# Designing a minibinder against acyl carrier protein

The target is an acyl carrier protein from Acidimicrobiales.

Target sequence: MTTPTATRQDIVDTVYEACVEILQADRSTLSETTAFAADLEADSLALVEIVMVLEERFDLRIPEEDLDGVDTIGAAADLVSERLAAAA

Starting binder sequence: SSEEEEALEAVREMAERVVDAIKANPEPSASFILKTVREGIEQLYEQFSNFDDDNIKVFFRELRKELAQ

Predicted structure:
Amino acid sequence: MTTPTATRQDIVDTVYEACVEILQADRSTLSETTAFAADLEADSLALVEIVMVLEERFDLRIPEEDLDGVDTIGAAADLVSERLAAAA
Amino acid sequence: SSEEEEALEAVREMAERVVDAIKANPEPSASFILKTVREGIEQLYEQFSNFDDDNIKVFFRELRKELAQ
């Protein structure tokens, strides 16, 4: 049985929700260009927590080395999208 | 109950070990932190068959608490 494919917008929305929950971000200010560190003051532990939320929600495992270049909400969504496409 | 207390104690002990490992690294990258955190969580899952999302949230809270010290 194949896992239902999440849309990219589903993934982006999940990243928004994680930012609100973990970083207490204002949902109305978030966009795909929002930077975790520069705009939301996320430290590495917060980024790790967000990644683990995504792994659980989408039932996938992100290789540790792939966190390089995850600077923005859109980059996180792209990474998850690539992992889901590879797992299909 | 004693099983819930044991799980919380294990979470606190694992958080200390993970924080010690992070602080021992002079330039911990996000990838290093993910690896270290993930190893800790995997060990907790091995010890407690009913380890759940609430326990993971407590684990991150303890990590932040220990890092602030």
């Amino acid at each position: 049985m194949t896992t239902p494919t999440a849309t990219r917008q589903d993934i982006v929305d999940t990243v928004y929700e994680a930012c609100v929950e973990i970083l207490q971000a204002d949902r109305s200010t978030l966009s795909e260009t929002t930077a975790f560190a520069a705009d939301l003051e996320a430290d590495s532990l917060a980024l790790v927590e967000i990644v683990m939320v995504l792994e659980e929600r989408f039932d996938l495992r992100i290789p540790e080395e792939d966190l390089d270049g995850v600077d923005t909400i859109g980059a996180a969504a792209d990474l998850v999208s690539e992992r889901l496409a590879a797992a299909a | 109950s004693s099983e819930e207390e044991e799980a919380l104690e294990a979470v606190r002990e694992m958080a200390e070990r993970v924080v010690d490992a992070i602080k021992a690294n002079p330039e911990p990258s996000a990838s290093f932190i993910l690896k270290t955190v993930r190893e800790g969580i995997e060990q907790l899952y091995e010890q407690f068959s009913n380890f759940d999302d609430d326990n993971i949230k407590v684990f991150f809270r303890e990590l932040r608490k220990e890092l602030a010290q």

Nothing here is measured: every structure and outcome is a computed prediction.

## The helices facing target V48 and L45

Step 1. Is the binder predicted to be worse after L34→E + R64→Y than the running best, here the starting design?

Result: Yes, far worse, and both changes are dropped. On helix 2, binder L34 lies against target V48, M52, E64 and L67; glutamate keeps V48 but brings a negative charge near E64. On helix 3, tyrosine trades binder R64's salt bridge to target E49 for contacts with D43, L45 and A46. The pose shifts, and neither change can be blamed alone.

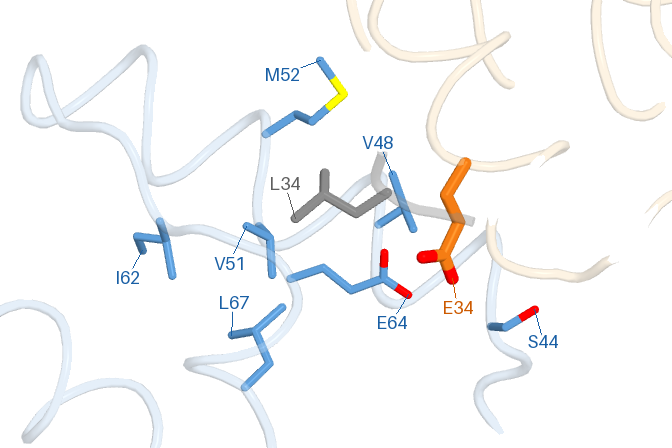
Binder L34→E near target V48, M52, E64 and L67, with the old side chain gray, the new one orange and target residues blue. In every panel, a dashed line is a polar contact in that particular model; a bond that most other predictions lack is treated as absent in the text.

Step 2. Which word fits the predicted binding of the L63→F variant: stronger or weaker?

Result: Weaker, by a large margin, so leucine stays. Either side chain touches target L45 from helix 3. Elsewhere, binder V37 moves from target V48 to M52, and binder K35 leaves target E64. The bulkier ring may disturb how the helices sit, though the contacts hardly explain so large a loss.

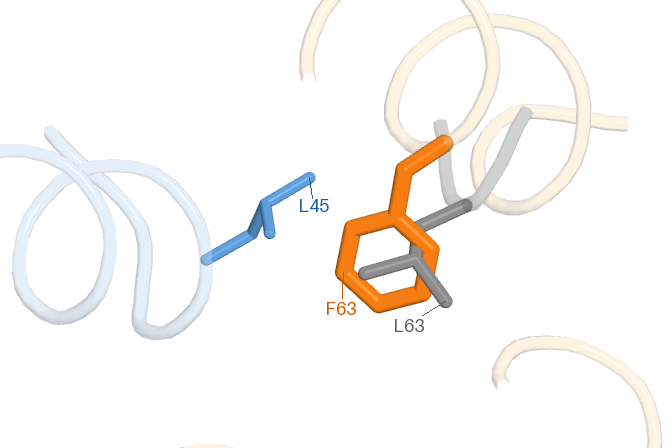
Binder L63→F beside target L45.

Step 3. If the S31→H variant were built, would it be expected to beat the running best?

Result: Probably not; it is predicted to fall short, and serine stays. Both residues touch target E64 from helix 2, so the contacts leave the loss unexplained.

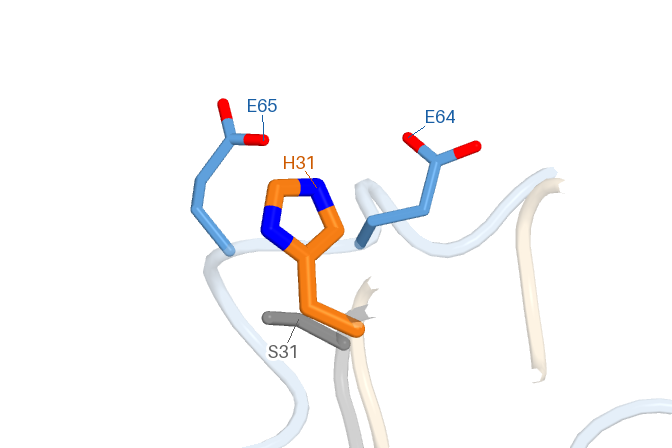
Binder S31→H with target E64 and E65.

Step 4. Does R38→L weaken or strengthen the binder's modelled grip?

Result: It weakens it greatly and is rejected. Binder R38, on helix 2, forms salt bridges with target E55 and E64 and hydrogen-bonds to the I62 backbone. A leucine side chain can do none of this, which may explain the loss, but the variant cannot be placed reliably enough to read its contacts.

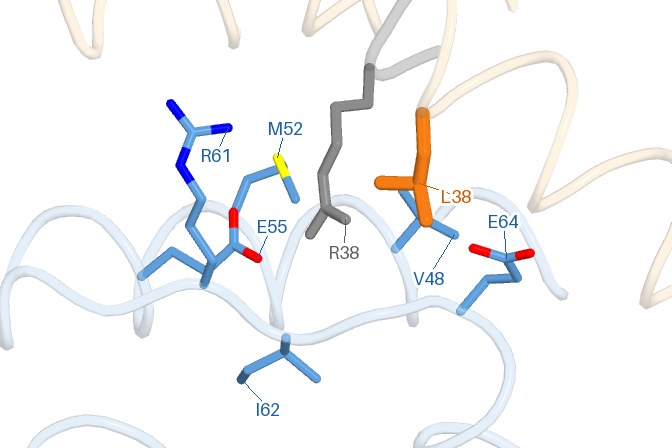
Binder R38→L among target E55, R61, I62 and E64.

Step 5. Is the target predicted to be bound less tightly after L34→V + D53→Y?

Result: Yes, much less tightly, so neither is kept. The shorter valine retains target V48, E64 and L67 but misses M52, and binder I33 loses target V48. Replacing binder D53 on helix 3 removes a negative charge near target E56, yet tyrosine only grazes target V53 and E56. The two effects cannot be separated.

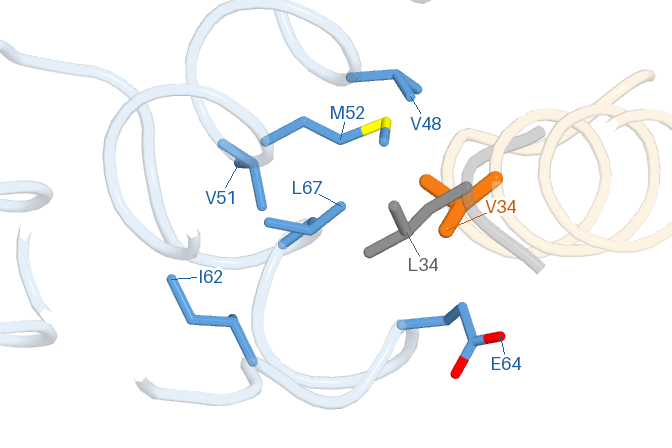
Binder L34→V with target V48, M52, E64 and L67.

Step 6. What does L34→P do to the computed strength of the complex?

Result: It weakens it sharply, and leucine stays. Of leucine's target partners, proline retains only V48, while binder S31, I33 and K35 also lose contacts. Proline lacks the backbone hydrogen a helix relies on, so it may distort this stretch. New contacts farther along the binder do not compensate.

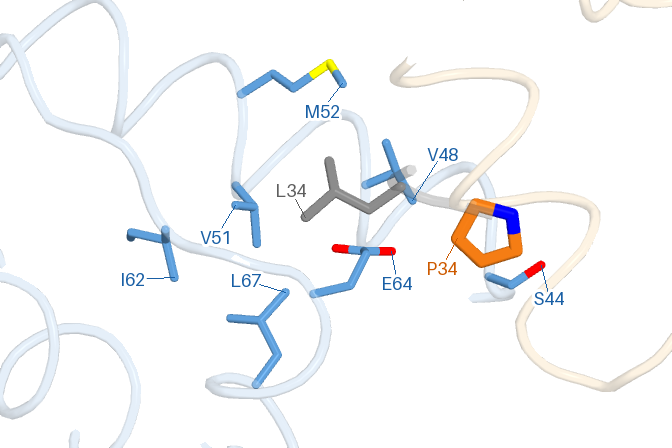
Binder L34→P with target S44, V48, E64 and L67.

Step 7. Is the binder expected to be worse than the running best after F60→L?

Result: Yes, worse, so phenylalanine remains. From helix 3, binder F60 spans target L45, V48, E49 and M52, whereas leucine reaches only M52. Binder L34, V37 and I41 lose hydrophobic contacts too, suggesting that the broad ring helps seat both helices.

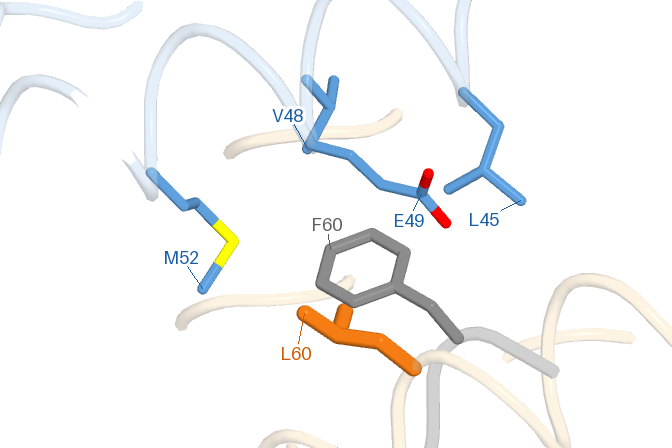
Binder F60→L facing target L45, V48, E49 and M52.

## Helix 2 and the target surface from V48 to L67

Step 8. Is predicted binding stronger or weaker with E42→Q?

Result: Neither; it is about equal, and the running best stands. Binder E42 forms a salt bridge with target R61, while neutral glutamine finds no lasting partner. That bridge seems to contribute little in this design.

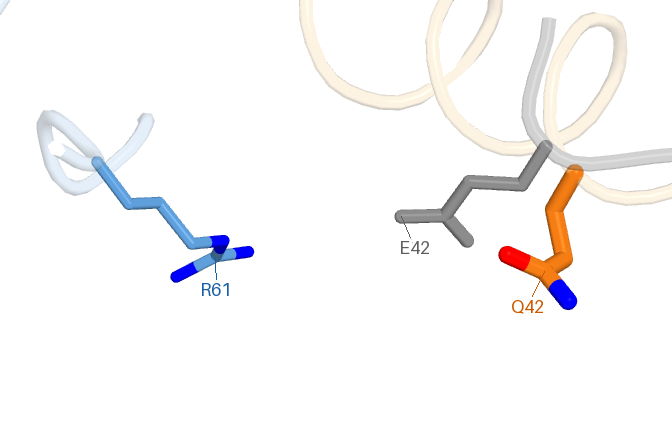
Binder E42→Q near target R61.

Step 9. Would an L34→Y variant be expected to outdo the running best at binding?

Result: Probably not; it is predicted to bind worse and is set aside. Tyrosine keeps all of leucine's partners, adds target V51, and hydrogen-bonds to target E55 and the I62 backbone. The added contacts do not explain the loss, although the ring might compete with binder R38, which uses the same polar partners.

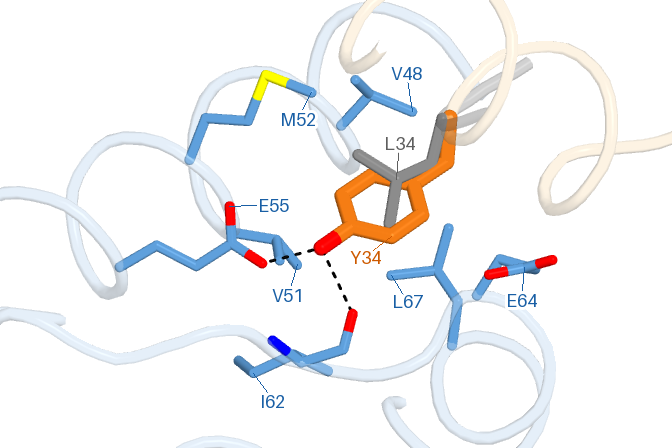
Binder L34→Y among target V48, V51, E55 and I62.

Step 10. Does L34→Q loosen or tighten the predicted hold on the target?

Result: It loosens it greatly, and leucine stays. Glutamine touches target S44 and V48 but gives up M52, E64 and L67. Binder I33 and V37 lose target V48, and binder R38 loses its bond to the target backbone. A polar amide seems poorly suited to this largely hydrophobic patch.

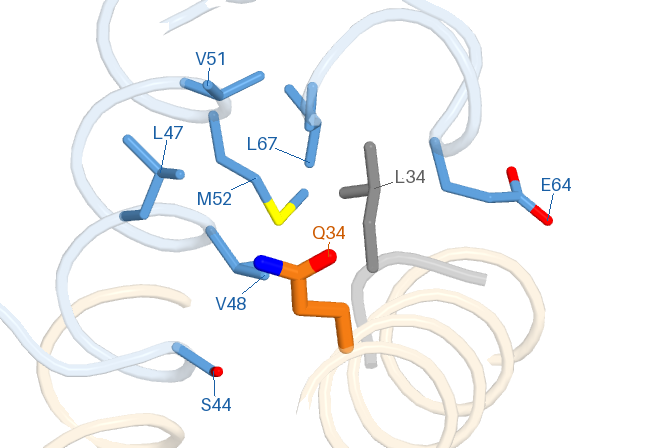
Binder L34→Q with target S44, V48, M52 and L67.

Step 11. Will the target be bound less tightly in the prediction after R38→Q?

Result: No, more tightly, and this becomes the running best. Glutamine gives up the salt bridges to target E55 and E64, but hydrogen-bonds to E55 and R61 and keeps the bond to the I62 backbone. It probably helps by removing a positive charge beside target R61 while preserving polar bonds that leucine cannot make. Nearby, binder L34 shifts from target M52 to V51, and binder V37 picks up target M52.

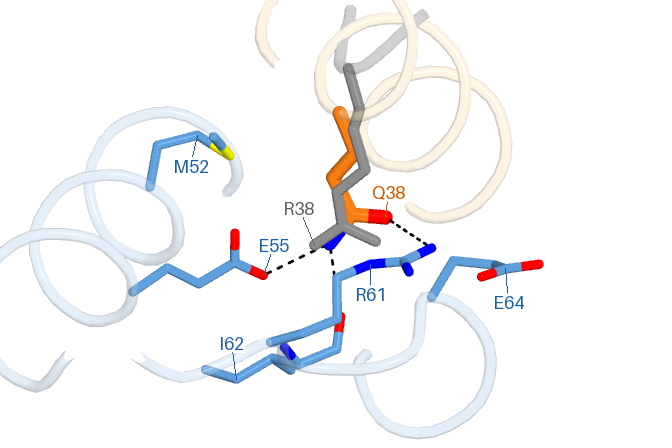
Binder R38→Q among target E55, R61, I62 and E64.

## Helices 2 and 3 around target E55 and E56

Step 12. What does D53→P do to the modelled strength of the complex?

Result: It strengthens it, and P53 joins Q38 in the running best. Binder D53 only brushes target E56, whereas proline rests against it. Removing an acid near another acid may help, and proline is generally well tolerated at the start of a helix, as here on helix 3.

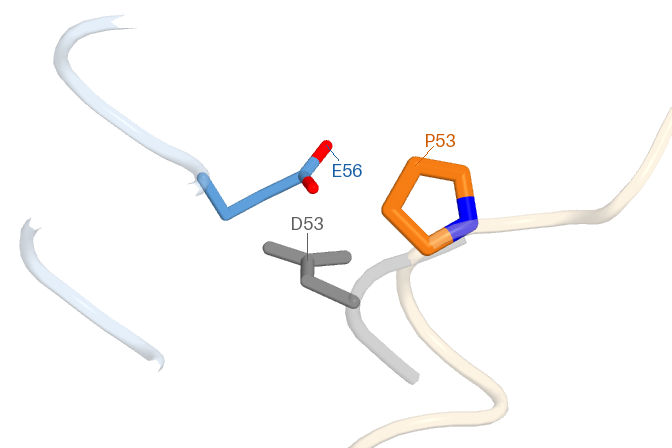
Binder D53→P beside target E56.

Step 13. Does L34→K make a worse predicted binder than the running best?

Result: Yes, it does, and leucine stays. Lysine's long chain retains target V48, E64 and L67, and it adds a salt bridge to E55 and a bond to the I62 backbone. However, it loses target V51 and places a positive charge near target R61, which may outweigh those gains.

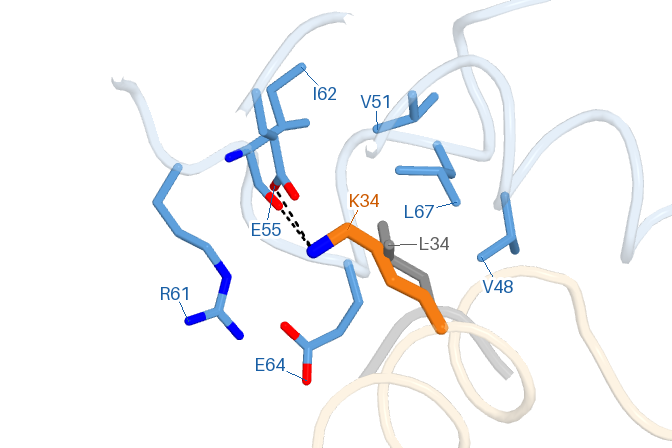
Binder L34→K among target V48, E55, R61 and I62.

Step 14. Which describes the computed binding after Q38→R: stronger or weaker?

Result: Weaker, so glutamine is retained. Arginine restores the salt bridges to target E55 and E64, but replaces a hydrogen bond to target R61 with a close approach of like charges. This reversal supports the reading of step 11: a neutral polar group seems to suit these mixed charges better.

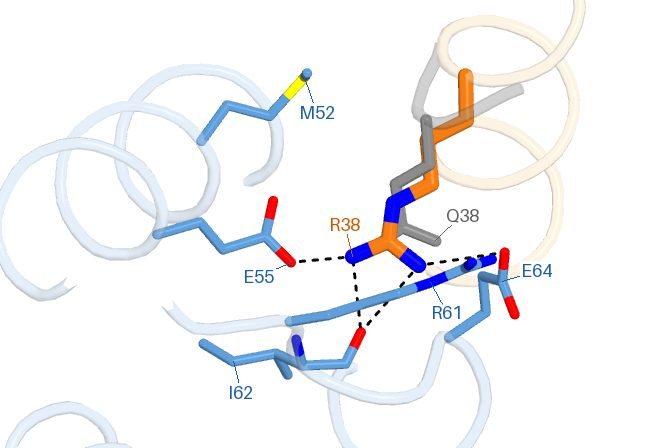
Binder Q38→R with target E55, R61, I62 and E64.

## Target E49, R61 and the stretch around E64

Step 15. If built, would the R64→Q variant be predicted to beat the running best?

Result: Probably not; they would be about even, so arginine stays. Binder R64 touches target L45 and pairs with target E49, while glutamine only skims L45. The binder's own R61 takes up a salt bridge with target E49, possibly covering the loss.

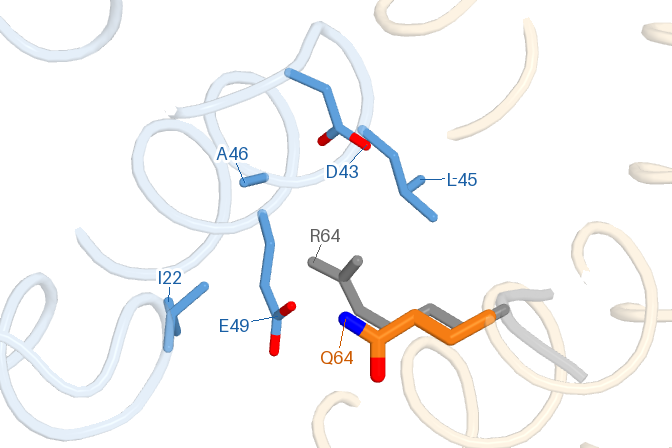
Binder R64→Q near target D43, L45 and E49.

Step 16. Does E42→D + E66→R weaken or strengthen the expected grip?

Result: It strengthens it, and both changes enter the running best. By now binder E42 has no stable target contact, and the shorter aspartate forms a salt bridge with target R61, which loses its hydrogen bond to binder Q38. Binder position 66, on helix 3, has no lasting target partner either way, though positive charge could suit this acidic target from a distance. Neither change is tested alone, so the credit belongs to the pair.

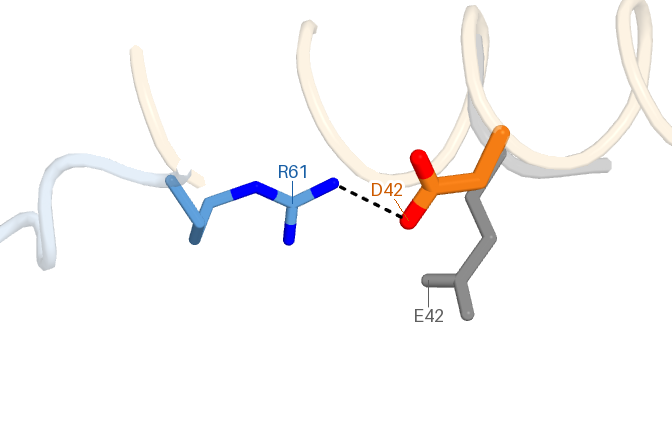
Binder E42→D beside target R61.

Step 17. Is the target expected to be held less tightly after L34→S?

Result: Yes, far less tightly, and leucine stays. Serine still touches target V48 and E64 but loses V51 and L67, and binder A30, S31 and Q38 also shed interactions. It is probably too small and polar to fill the site.

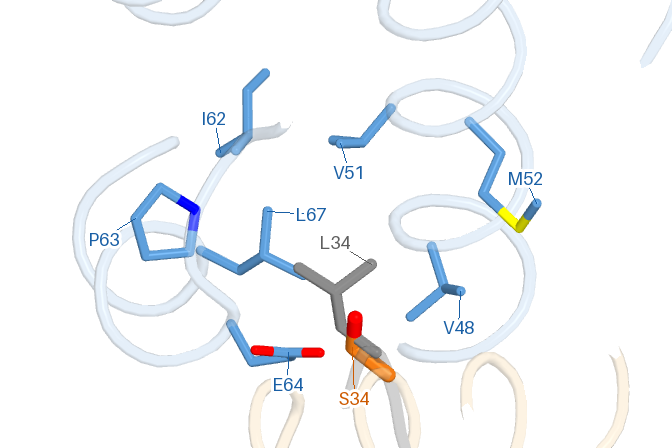
Binder L34→S with target V48, V51, E64 and L67.

Step 18. What does S31→R do to the predicted strength of the complex?

Result: Nothing notable, so serine stays. Binder S31 touches target E64 and now hydrogen-bonds to its backbone. Arginine loses that bond but lies along target E64 and E65 and forms a salt bridge with D68, apparently an even trade.

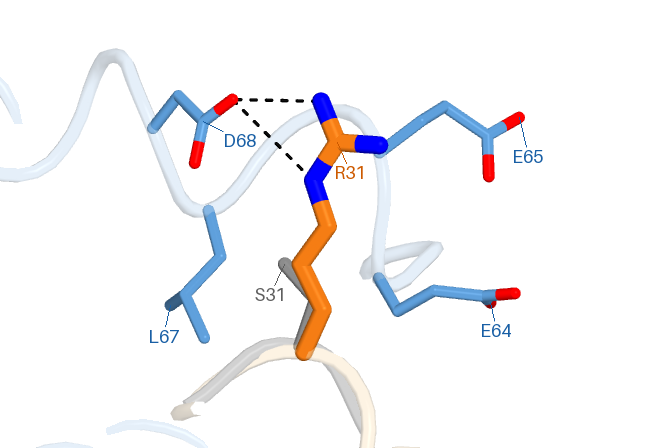
Binder S31→R near target E64, E65 and D68.

## The whole interface

The overall best design carries R38→Q + E42→D + D53→P + E66→R. It is predicted to bind far better than the start, and its interface is modelled with confidence.

Final binder sequence: SSEEEEALEAVREMAERVVDAIKANPEPSASFILKTVQEGIDQLYEQFSNFDPDNIKVFFRELRKRLAQ

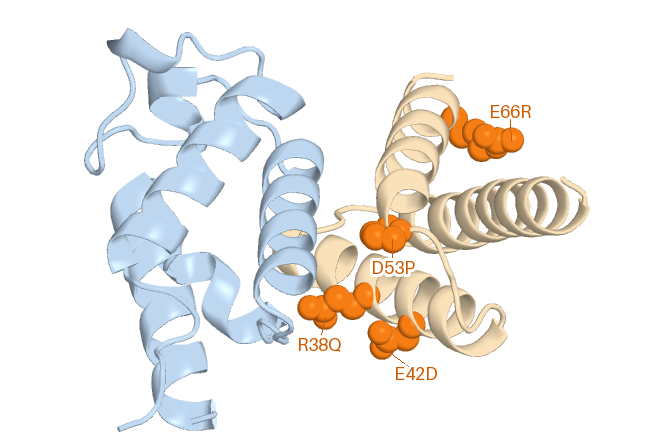
The final complex, with the target pale blue, the binder pale orange and side chains that differ from the start as orange spheres.

The predictions favor a hydrophobic center: binder L34 against target V48, V51 and L67, binder F60 across target L45, V48 and M52, and binder L63 on target L45, supported by binder I33, V37 and I41. At binder position 34, leucine beats every alternative tried. The long tyrosine and lysine lose ground, while proline, glutamine and serine lose much more. Size also appears to matter on helix 3, where position 60 prefers phenylalanine to leucine and position 63 the reverse.

Beside target E55, R61 and the I62 backbone, the predictions favor neutral, hydrogen-bonding glutamine at binder position 38. They also favor binder P53 against target E56, and binder D42 and R66 taken together. The edges allow some freedom: binder position 64 accepts glutamine, and position 31 accepts arginine, though histidine fares worse. The things to avoid, by these predictions, are resizing the central hydrophobic side chains or making them polar, stripping the hydrogen bonds from binder position 38, and placing positive charge next to target R61, even when it buys a salt bridge.